Substitutions in an antibody against a bacterial nucleotidyltransferase domain

An arginine on a strand of the target marks this site, offering both a positive charge and a long side chain to lie against. The rest of the surface includes polar loops and a helix bearing leucines and lysines. The target is a bacterial polymerase beta nucleotidyltransferase domain-containing protein, and the binder is an antibody Fv.

Target sequence: MKFEIKENLKNLRLETIEDLKRFLKEFFKNEQVNIYLFGSRAREDNTPFSDVDIGFLADHDISDKLVLLREVLEESNFPYKVDLVDLSSNGELLKIALKEGKRWL

Starting design: VH: EVQLVQSGAEVKKPGSSVKVSCKASGGIFSNYAYSWVRQAPGQGLEWMGAIFPILDTTNYAQKFQGRVTITADESTSTAYMELSSLRSEDTAVYYCARDLSDGGNLPYWGQGTLVTVSS VL: NFMLTQPHSVSESPGKTVTISCTRSSGSIGDDRVQWYQQRPGSAPTTVIYESDLRPSGVPDRFSGSIDSSSNSASLTISGLKTEDEADYYCQSEDESLGVIIFGGGTKLTVL

Here is the predicted structure of the unmutated complex.
Amino acid sequence: MKFEIKENLKNLRLETIEDLKRFLKEFFKNEQVNIYLFGSRAREDNTPFSDVDIGFLADHDISDKLVLLREVLEESNFPYKVDLVDLSSNGELLKIALKEGKRWL
Amino acid sequence: EVQLVQSGAEVKKPGSSVKVSCKASGGIFSNYAYSWVRQAPGQGLEWMGAIFPILDTTNYAQKFQGRVTITADESTSTAYMELSSLRSEDTAVYYCARDLSDGGNLPYWGQGTLVTVSS
Amino acid sequence: NFMLTQPHSVSESPGKTVTISCTRSSGSIGDDRVQWYQQRPGSAPTTVIYESDLRPSGVPDRFSGSIDSSSNSASLTISGLKTEDEADYYCQSEDESLGVIIFGGGTKLTVL
Repeated sequence: MKFEIKENLKNLRLETIEDLKRFLKEFFKNEQVNIYLFGSRAREDNTPFSDVDIGFLADHDISDKLVLLREVLEESNFPYKVDLVDLSSNGELLKIALKEGKRWL
Repeated sequence: EVQLVQSGAEVKKPGSSVKVSCKASGGIFSNYAYSWVRQAPGQGLEWMGAIFPILDTTNYAQKFQGRVTITADESTSTAYMELSSLRSEDTAVYYCARDLSDGGNLPYWGQGTLVTVSS
Repeated sequence: NFMLTQPHSVSESPGKTVTISCTRSSGSIGDDRVQWYQQRPGSAPTTVIYESDLRPSGVPDRFSGSIDSSSNSASLTISGLKTEDEADYYCQSEDESLGVIIFGGGTKLTVL
């Protein structure tokens, strides 16, 4: 299972933010999780080089899955720095994501 | 493990009020939305409203605006629905349901509370 | 608000396939997420489809959801029908402009 996921993901081309969105929808397709783009890119006041801030809200522990996701993105050639935030443990960022974020899933 | 445990059945007279509780477990209480949905005997599901504790907001269905009050108590992880000026047609099972705060999806439901309004 | 219209009842034999429709009265069915709930007598509803076509953990893959923009409807399809599938089924969506949740009228599925 984990090995198959990593082998399949090595063949993915992650070049654009839209590619990242599609990838995350597939990565979490069998789990009830809300995924938000937030921060400067959601506000549309970013630069082309701004980080991609992604927040996750779930009713179950996703910490192991986020570790795997971070590892996959670090091993990829994705051109942007991605900040992955577990919103379930950060109420202030959850408020920001709910007020100004864009829901991807 | 997510659980929503509601208060017991109630019998009420017309013109009175009822307050139903919904104690939630699993996760941080204020991170979720809590909806109230009722079902009259032999009828379909009818959404009454929801509270979003982290945002400190409530939304009510137009039909119930002015008669329903939905509140939450974070210290006890409990949501409440109070319906006033009860009529016989308010006889129903009242469910609480929990959503992730932005979903419109109700994955978790309480067991339901029967409220009977009779003279 | 828009309305969601479902057939009052449907029936089919074990092993066959049934489809339950959910037609939206105004606006596009594709603009908002559609959920499907199963309710057995005396029990609370349980989710069988969310986000129009996703299954919660533990829901068999014989349950599927779809959207048809041309008829402005969502559908719940149950293949390999079992007697345990006999229940009431509700579609549900959100009117995001008003922040309200809307249920269909419900469909009684009978497995003969």

All structures and outcomes here are computed, and only experiments could confirm them. Numbering runs sequentially along each chain rather than by an antibody scheme. Binder residues are marked heavy or light, and all others belong to the target. Each trial modifies the working design, meaning the best so far, and is compared with it.

Trial 1. Carrying heavy Tyr32 to Phe and light Ser52 to Asp, the modelled complex appears about as stable as the starting one. In CDR-H1, removing the hydroxyl costs a hydrogen bond to the backbone of target Ala58, but the ring still rests against Asp59. Light position 52, in CDR-L2, makes no lasting contact either way. Neither substitution is kept.

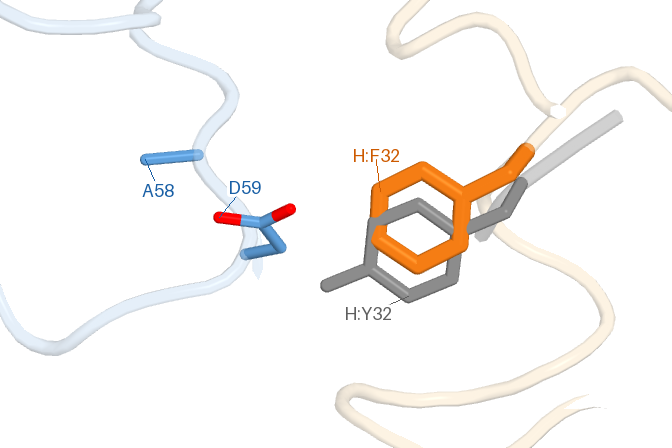
Heavy Tyr32 to Phe beside target Ala58 and Asp59, with the old side chain gray, the new one orange and target residues blue. Dashes in these pictures mark polar contacts in a single prediction; the description keeps to bonds found in a majority of the models.

Trial 2. Calculations indicate that heavy Leu55 to Val with heavy Pro107 to Leu is roughly neutral toward complex formation. The shorter valine in CDR-H2 still reaches target Leu98 and Lys99, and the leucine in CDR-H3 meets Gln32 as proline does. Nonpolar contacts are exchanged for similar ones, and the working design stays.

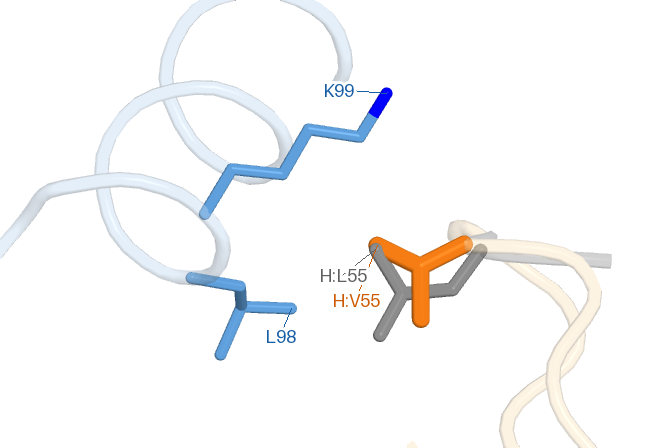
Heavy Leu55 to Val beside target Leu98 and Lys99.

Trial 3. With heavy Ile54 to Val and light Leu54 to Gln installed, the antibody is predicted to be an equivalent binder. The valine in CDR-H2 keeps target Leu94 and Lys95 but loses Gly91. In CDR-L2, glutamine trades faint contact with Lys29 and Leu105 for a hydrogen bond to the Asn30 backbone. Gains and losses may cancel, and neither substitution is kept.

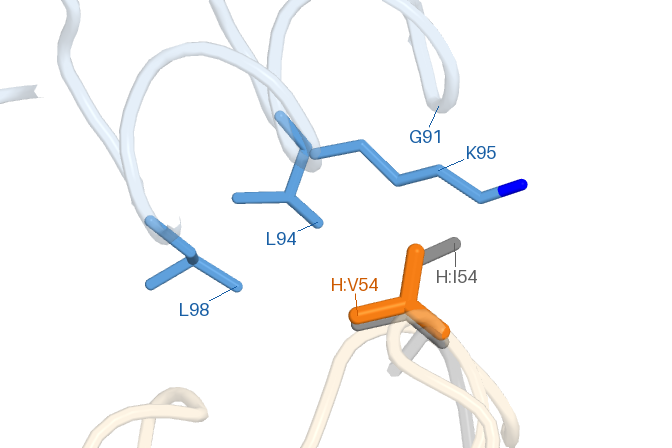
Heavy Ile54 to Val beside target Gly91, Leu94, Lys95 and Leu98.

Trial 4. After heavy Ile28 to Met and heavy Tyr32 to Phe, predicted binding is on par with the working design. Either residue at heavy 28 only grazes target Ser88. The phenylalanine again lacks the hydrogen bond but lies against Leu57, Ala58 and Asp59, suggesting that the hydroxyl is dispensable while the ring remains. The pair is set aside.

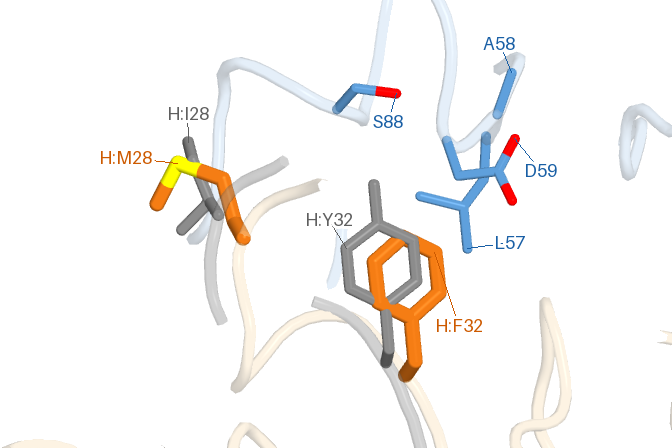
Heavy Tyr32 to Phe and heavy Ile28 to Met, with target Leu57, Ala58, Asp59 and Ser88.

Trial 5. Carrying heavy Asp102 to Ser and heavy Asn105 to Ser, the complex appears as stable as the working design in the calculations. Neither new CDR-H3 serine holds a steady contact, so the backbone hydrogen bond from heavy 102 to target Arg103 goes. Heavy Ser101 gains a bond to Asn34, perhaps compensating. Nothing is carried forward.

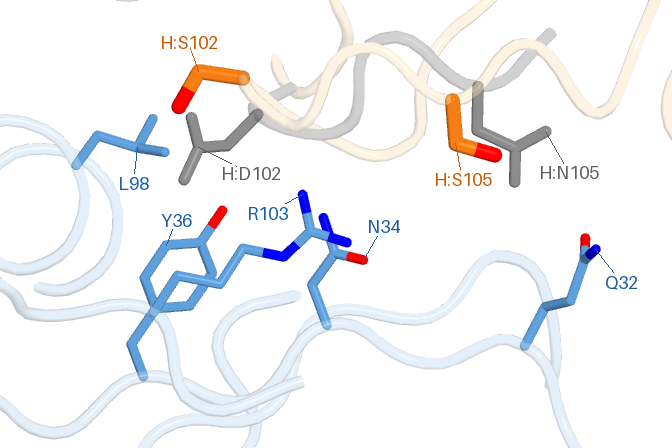
Heavy Asp102 to Ser and heavy Asn105 to Ser, with target Gln32, Asn34, Tyr36 and Arg103.

Trial 6. Calculations indicate that heavy Asp102 to Ser with heavy Pro107 to Phe favors complex formation. The serine only brushes target Tyr36 and Arg103, while phenylalanine takes over the contact with Gln32. Nearby, heavy Ser101 gains a hydrogen bond to Asn34, and light Arg33 gains one to the Arg103 backbone. The loop may settle more favorably, but neither substitution can be credited alone. Both enter the working design.

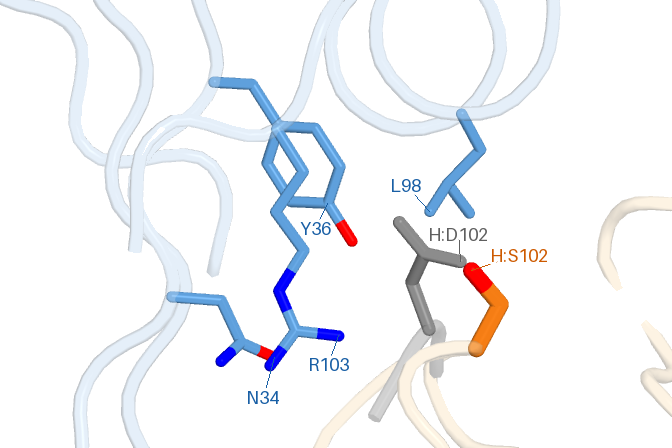
Heavy Asp102 to Ser beside target Asn34, Tyr36, Leu98 and Arg103.

Trial 7. With light Arg33 to Tyr installed, the antibody is expected to be an inferior binder. This CDR-L1 arginine sits near the like charge of target Arg103, yet it also lies against that residue and bonds to its backbone. Tyrosine merely skims Arg103, Trp104 and Leu105. The lost contacts apparently outweigh any relief of repulsion, so arginine stays.

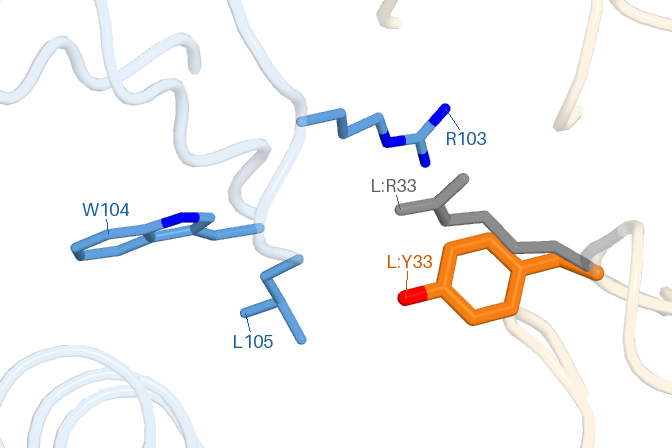
Light Arg33 to Tyr beside target Arg103, Trp104 and Leu105.

Trial 8. After heavy Phe107 to Ala, computed binding is on par with the working design. Alanine hardly reaches target Gln32, while heavy Ser102 gains a backbone hydrogen bond to Arg103. The gain in trial 6 therefore seems not to require the aromatic ring. With no advantage to alanine, phenylalanine remains.

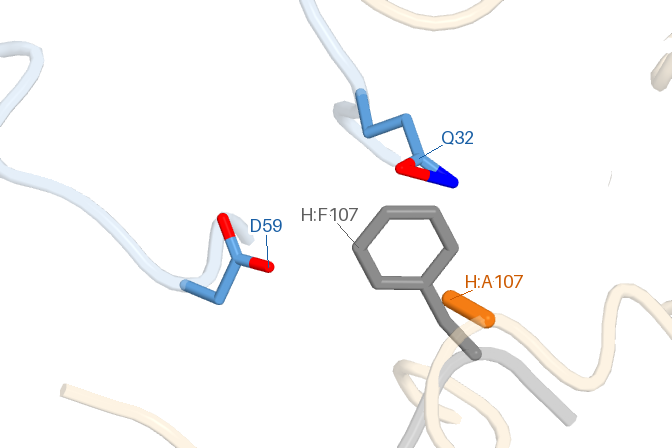
Heavy Phe107 to Ala beside target Gln32 and Asp59.

Trial 9. Carrying light Arg33 to Trp, the modelled complex appears less stable than the working design. Tryptophan makes firmer contact with target Arg103 and Leu105 than tyrosine does, but it too lacks the backbone hydrogen bond. Aromatic surface seems a poor exchange for that bond, and arginine is retained.

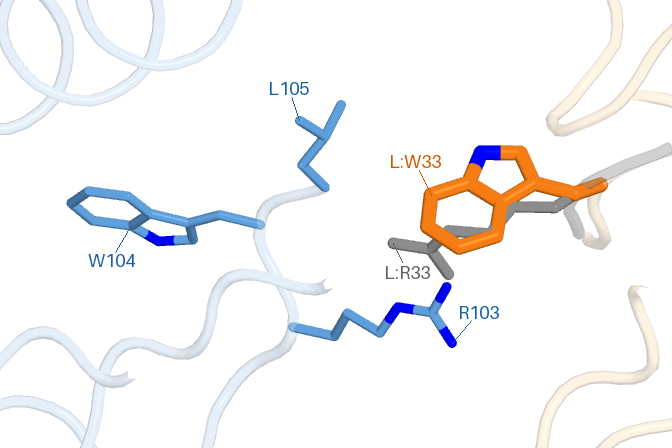
Light Arg33 to Trp beside target Arg103, Trp104 and Leu105.

Trial 10. Calculations indicate that light Leu54 to Phe favors complex formation. Leucine only grazes target Leu105, whereas phenylalanine settles against Lys29, Asn30 and Leu105. A broad ring plausibly bridges the hydrocarbon part of the lysine and the nonpolar leucine. Heavy Ser102 also gains a hydrogen bond to Tyr36. The substitution joins the working design.

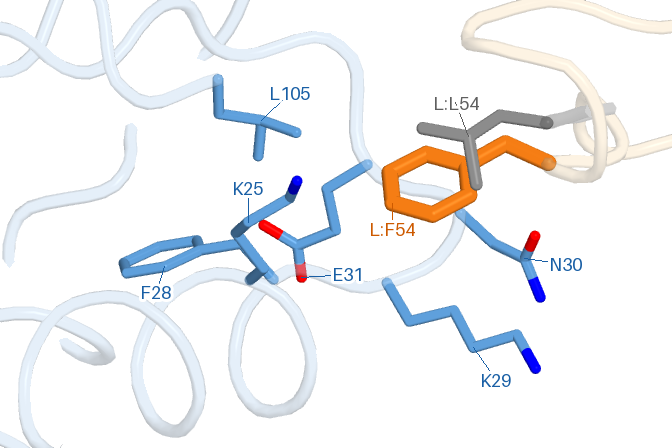
Light Leu54 to Phe beside target Lys25, Phe28, Lys29, Asn30 and Leu105.

Trial 11. With heavy Ile54 to Phe and light Arg55 to Trp installed, the antibody is predicted to be a far inferior binder. Beforehand, the isoleucine fits against target Gly91 and Leu94, and the arginine's backbone bonds to Asn30. Afterward, the antibody cannot be placed reliably on the target, so contacts cannot explain the loss or assign it to either substitution. Both are dropped.

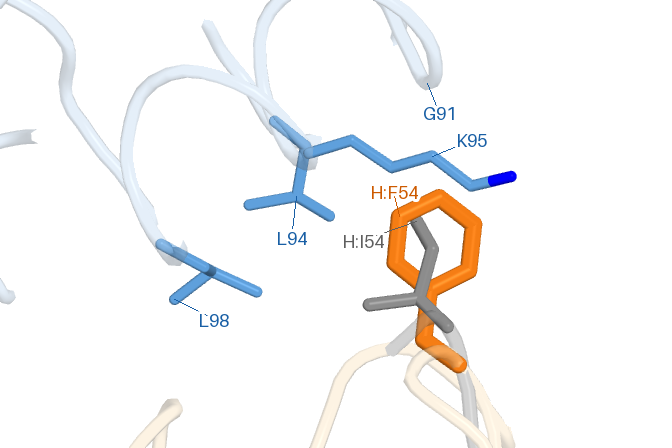
Heavy Ile54 to Phe with target Gly91, Leu94, Lys95 and Leu98.

Trial 12. After heavy Phe107 to Ser and light Phe54 to Gln, predicted binding is worse than that of the working design. Serine scarcely meets target Gln32, and glutamine replaces the ring's contacts with a hydrogen bond to the Asn30 backbone. Since heavy 107 tolerates alanine, the light substitution is the likelier cause, though it is not isolated here. Neither is kept.

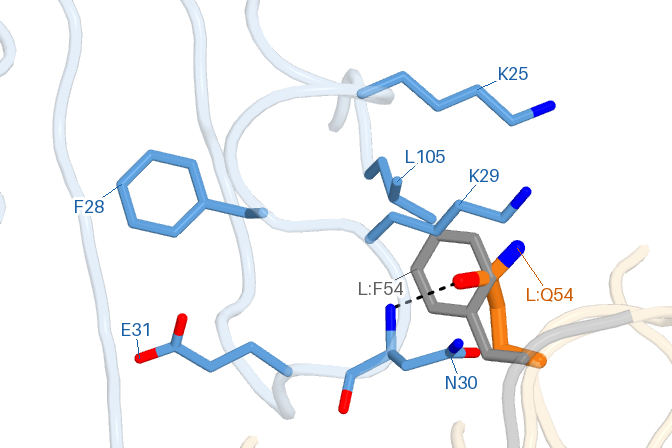
Light Phe54 to Gln beside target Lys29, Asn30, Glu31 and Leu105.

Trial 13. Carrying heavy Asn105 to Tyr, the modelled complex appears more stable than the working design. This CDR-H3 asparagine has no steady partner, but tyrosine hydrogen bonds to target Arg103 and rests against target Leu105. A ring with a polar tip seems well suited to this mixed patch. Light Asp32 gains a salt bridge to Lys25, while light Arg33 gives up its bond and packing with Arg103. The tyrosine is carried forward.

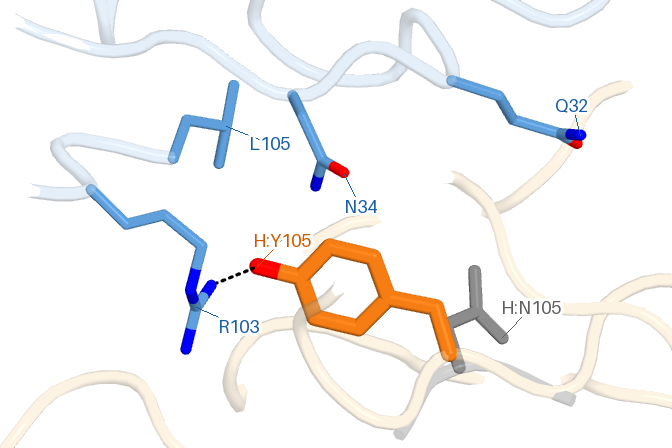
Heavy Asn105 to Tyr beside target Gln32, Asn34, Arg103 and Leu105.

Trial 14. Calculations indicate that heavy Tyr32 to Asn with heavy Leu55 to Ser strongly disfavors complex formation. Asparagine loses the hold on target Leu57 and Ala58, and serine retains only a trace of leucine's contact with the helix. The antibody shifts, and heavy Asn31 leaves Ser88 and Leu94. Small polar residues probably cannot supply the lost packing, though their separate effects are unknown. Both are discarded.

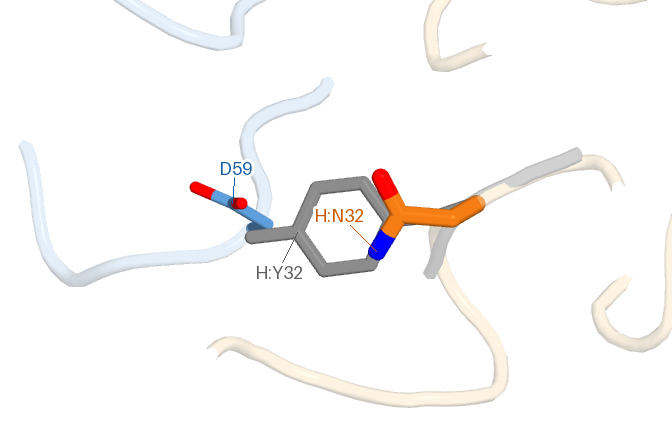
Heavy Tyr32 to Asn near target Asp59, with the old binder laid onto the new pose.

Trial 15. With light Phe54 to Leu installed, the antibody is expected to be a much poorer binder. Leucine keeps target Lys29 but loses Asn30 and Leu105, and the backbone of neighboring light Arg55 no longer bonds to Asn30. This reversal supports the reading of trial 10 that the ring spans a patch leucine cannot cover. Phenylalanine stays.

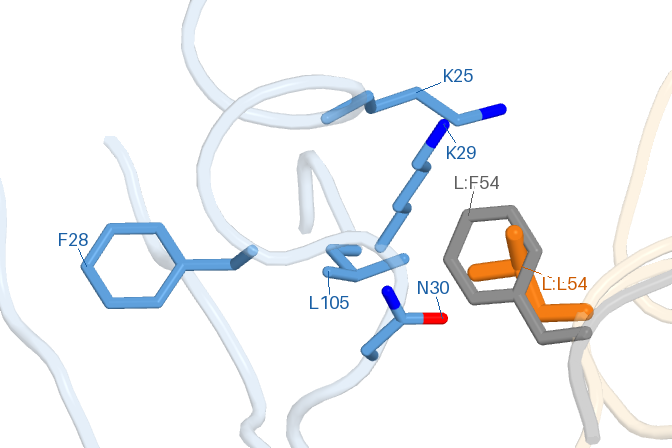
Light Phe54 to Leu beside target Lys25, Phe28, Lys29, Asn30 and Leu105.

Trial 16. After light Tyr50 to Phe, computed binding is on par with the working design. This framework residue loses its hydrogen bond to the target Glu31 backbone and instead lies along Asn30, Glu31 and Gln32. Salt bridges to Lys25 and Arg103 disappear, while light Arg33 regains its grip on Arg103. The changes appear to balance, and tyrosine remains.

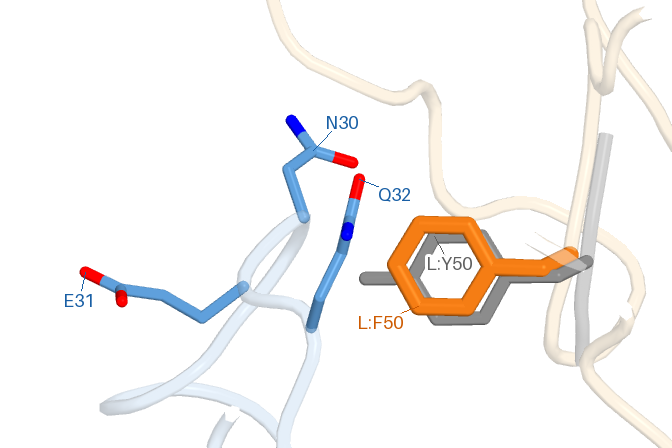
Light Tyr50 to Phe beside target Asn30, Glu31 and Gln32.

Trial 17. Carrying heavy Phe107 to Leu and light Phe54 to His, the modelled complex appears far less stable than the working design. Leucine preserves the contact with target Gln32. Histidine touches Lys29 and bonds to its backbone but loses Asn30 and Leu105. The smaller, more polar ring is the likelier cause, although the pairing leaves this unproven. Neither is adopted.

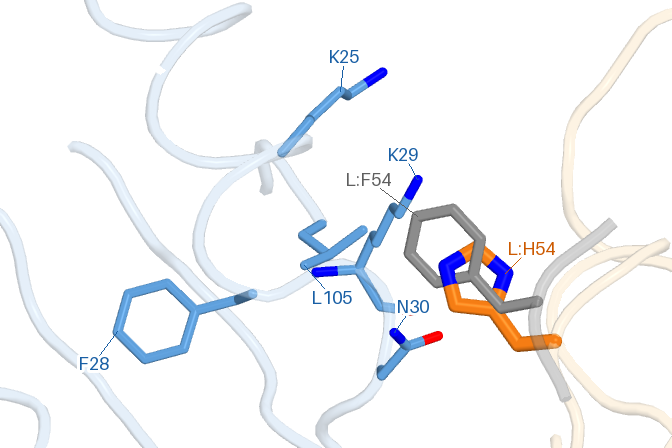
Light Phe54 to His beside target Lys25, Phe28, Lys29, Asn30 and Leu105.

Trial 18. Calculations indicate that heavy Tyr32 to Gln strongly disfavors complex formation. Tyrosine rests on target Leu57 and bonds to the Ala58 backbone, whereas glutamine finds no lasting contact. Heavy Tyr108 also loses its packing against Asp59. Given the earlier tolerance of phenylalanine, the ring seems to be what this position needs. Tyrosine is retained.

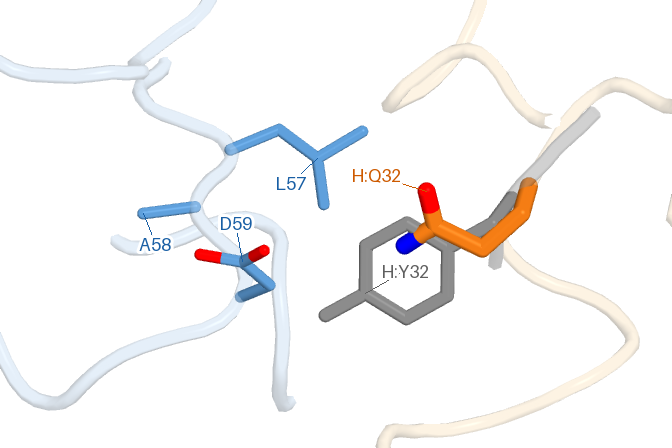
Heavy Tyr32 to Gln beside target Leu57, Ala58 and Asp59.

The best design overall is the one from trial 13, which is predicted to bind far better than the start and has a confidently modelled interface. It combines heavy Asp102 to Ser, heavy Asn105 to Tyr, heavy Pro107 to Phe and light Leu54 to Phe.

Final design: VH: EVQLVQSGAEVKKPGSSVKVSCKASGGIFSNYAYSWVRQAPGQGLEWMGAIFPILDTTNYAQKFQGRVTITADESTSTAYMELSSLRSEDTAVYYCARDLSSGGYLFYWGQGTLVTVSS VL: NFMLTQPHSVSESPGKTVTISCTRSSGSIGDDRVQWYQQRPGSAPTTVIYESDFRPSGVPDRFSGSIDSSSNSASLTISGLKTEDEADYYCQSEDESLGVIIFGGGTKLTVL

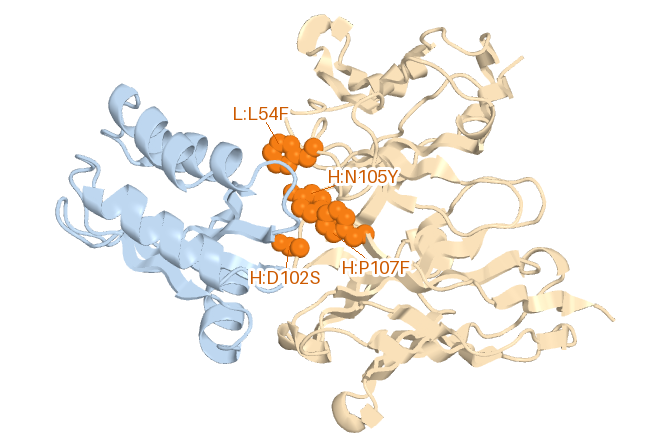
The whole final complex, with the target pale blue, the binder pale orange and side chains that differ from the start as orange spheres.

Against this target, the predictions favor aromatic side chains at particular places: phenylalanine at light 54 across target Lys29, Asn30 and Leu105, tyrosine at heavy 105 against target Arg103 and Leu105, and a ring at heavy 32 beside Leu57 and Ala58. The favored designs keep branched nonpolar residues at heavy 54 and 55 on the helix, with heavy Leu100 against Val33 and Ala58, while serines at heavy 101 and 102 hydrogen bond to Asn34 and Tyr36. Heavy 107 tolerates a much smaller side chain, and the hydroxyls of heavy Tyr32 and light Tyr50 appear optional.

The predictions argue against leucine or polar replacements at light 54, amide side chains at heavy 32, and aromatic replacements for light Arg33, at least while it bonds to the Arg103 backbone. They also disfavor enlarging heavy 54 and light 55 together. Overall, they favor rings that reach otherwise uncovered surface, and a new hydrogen bond does not appear to repay the loss of that packing.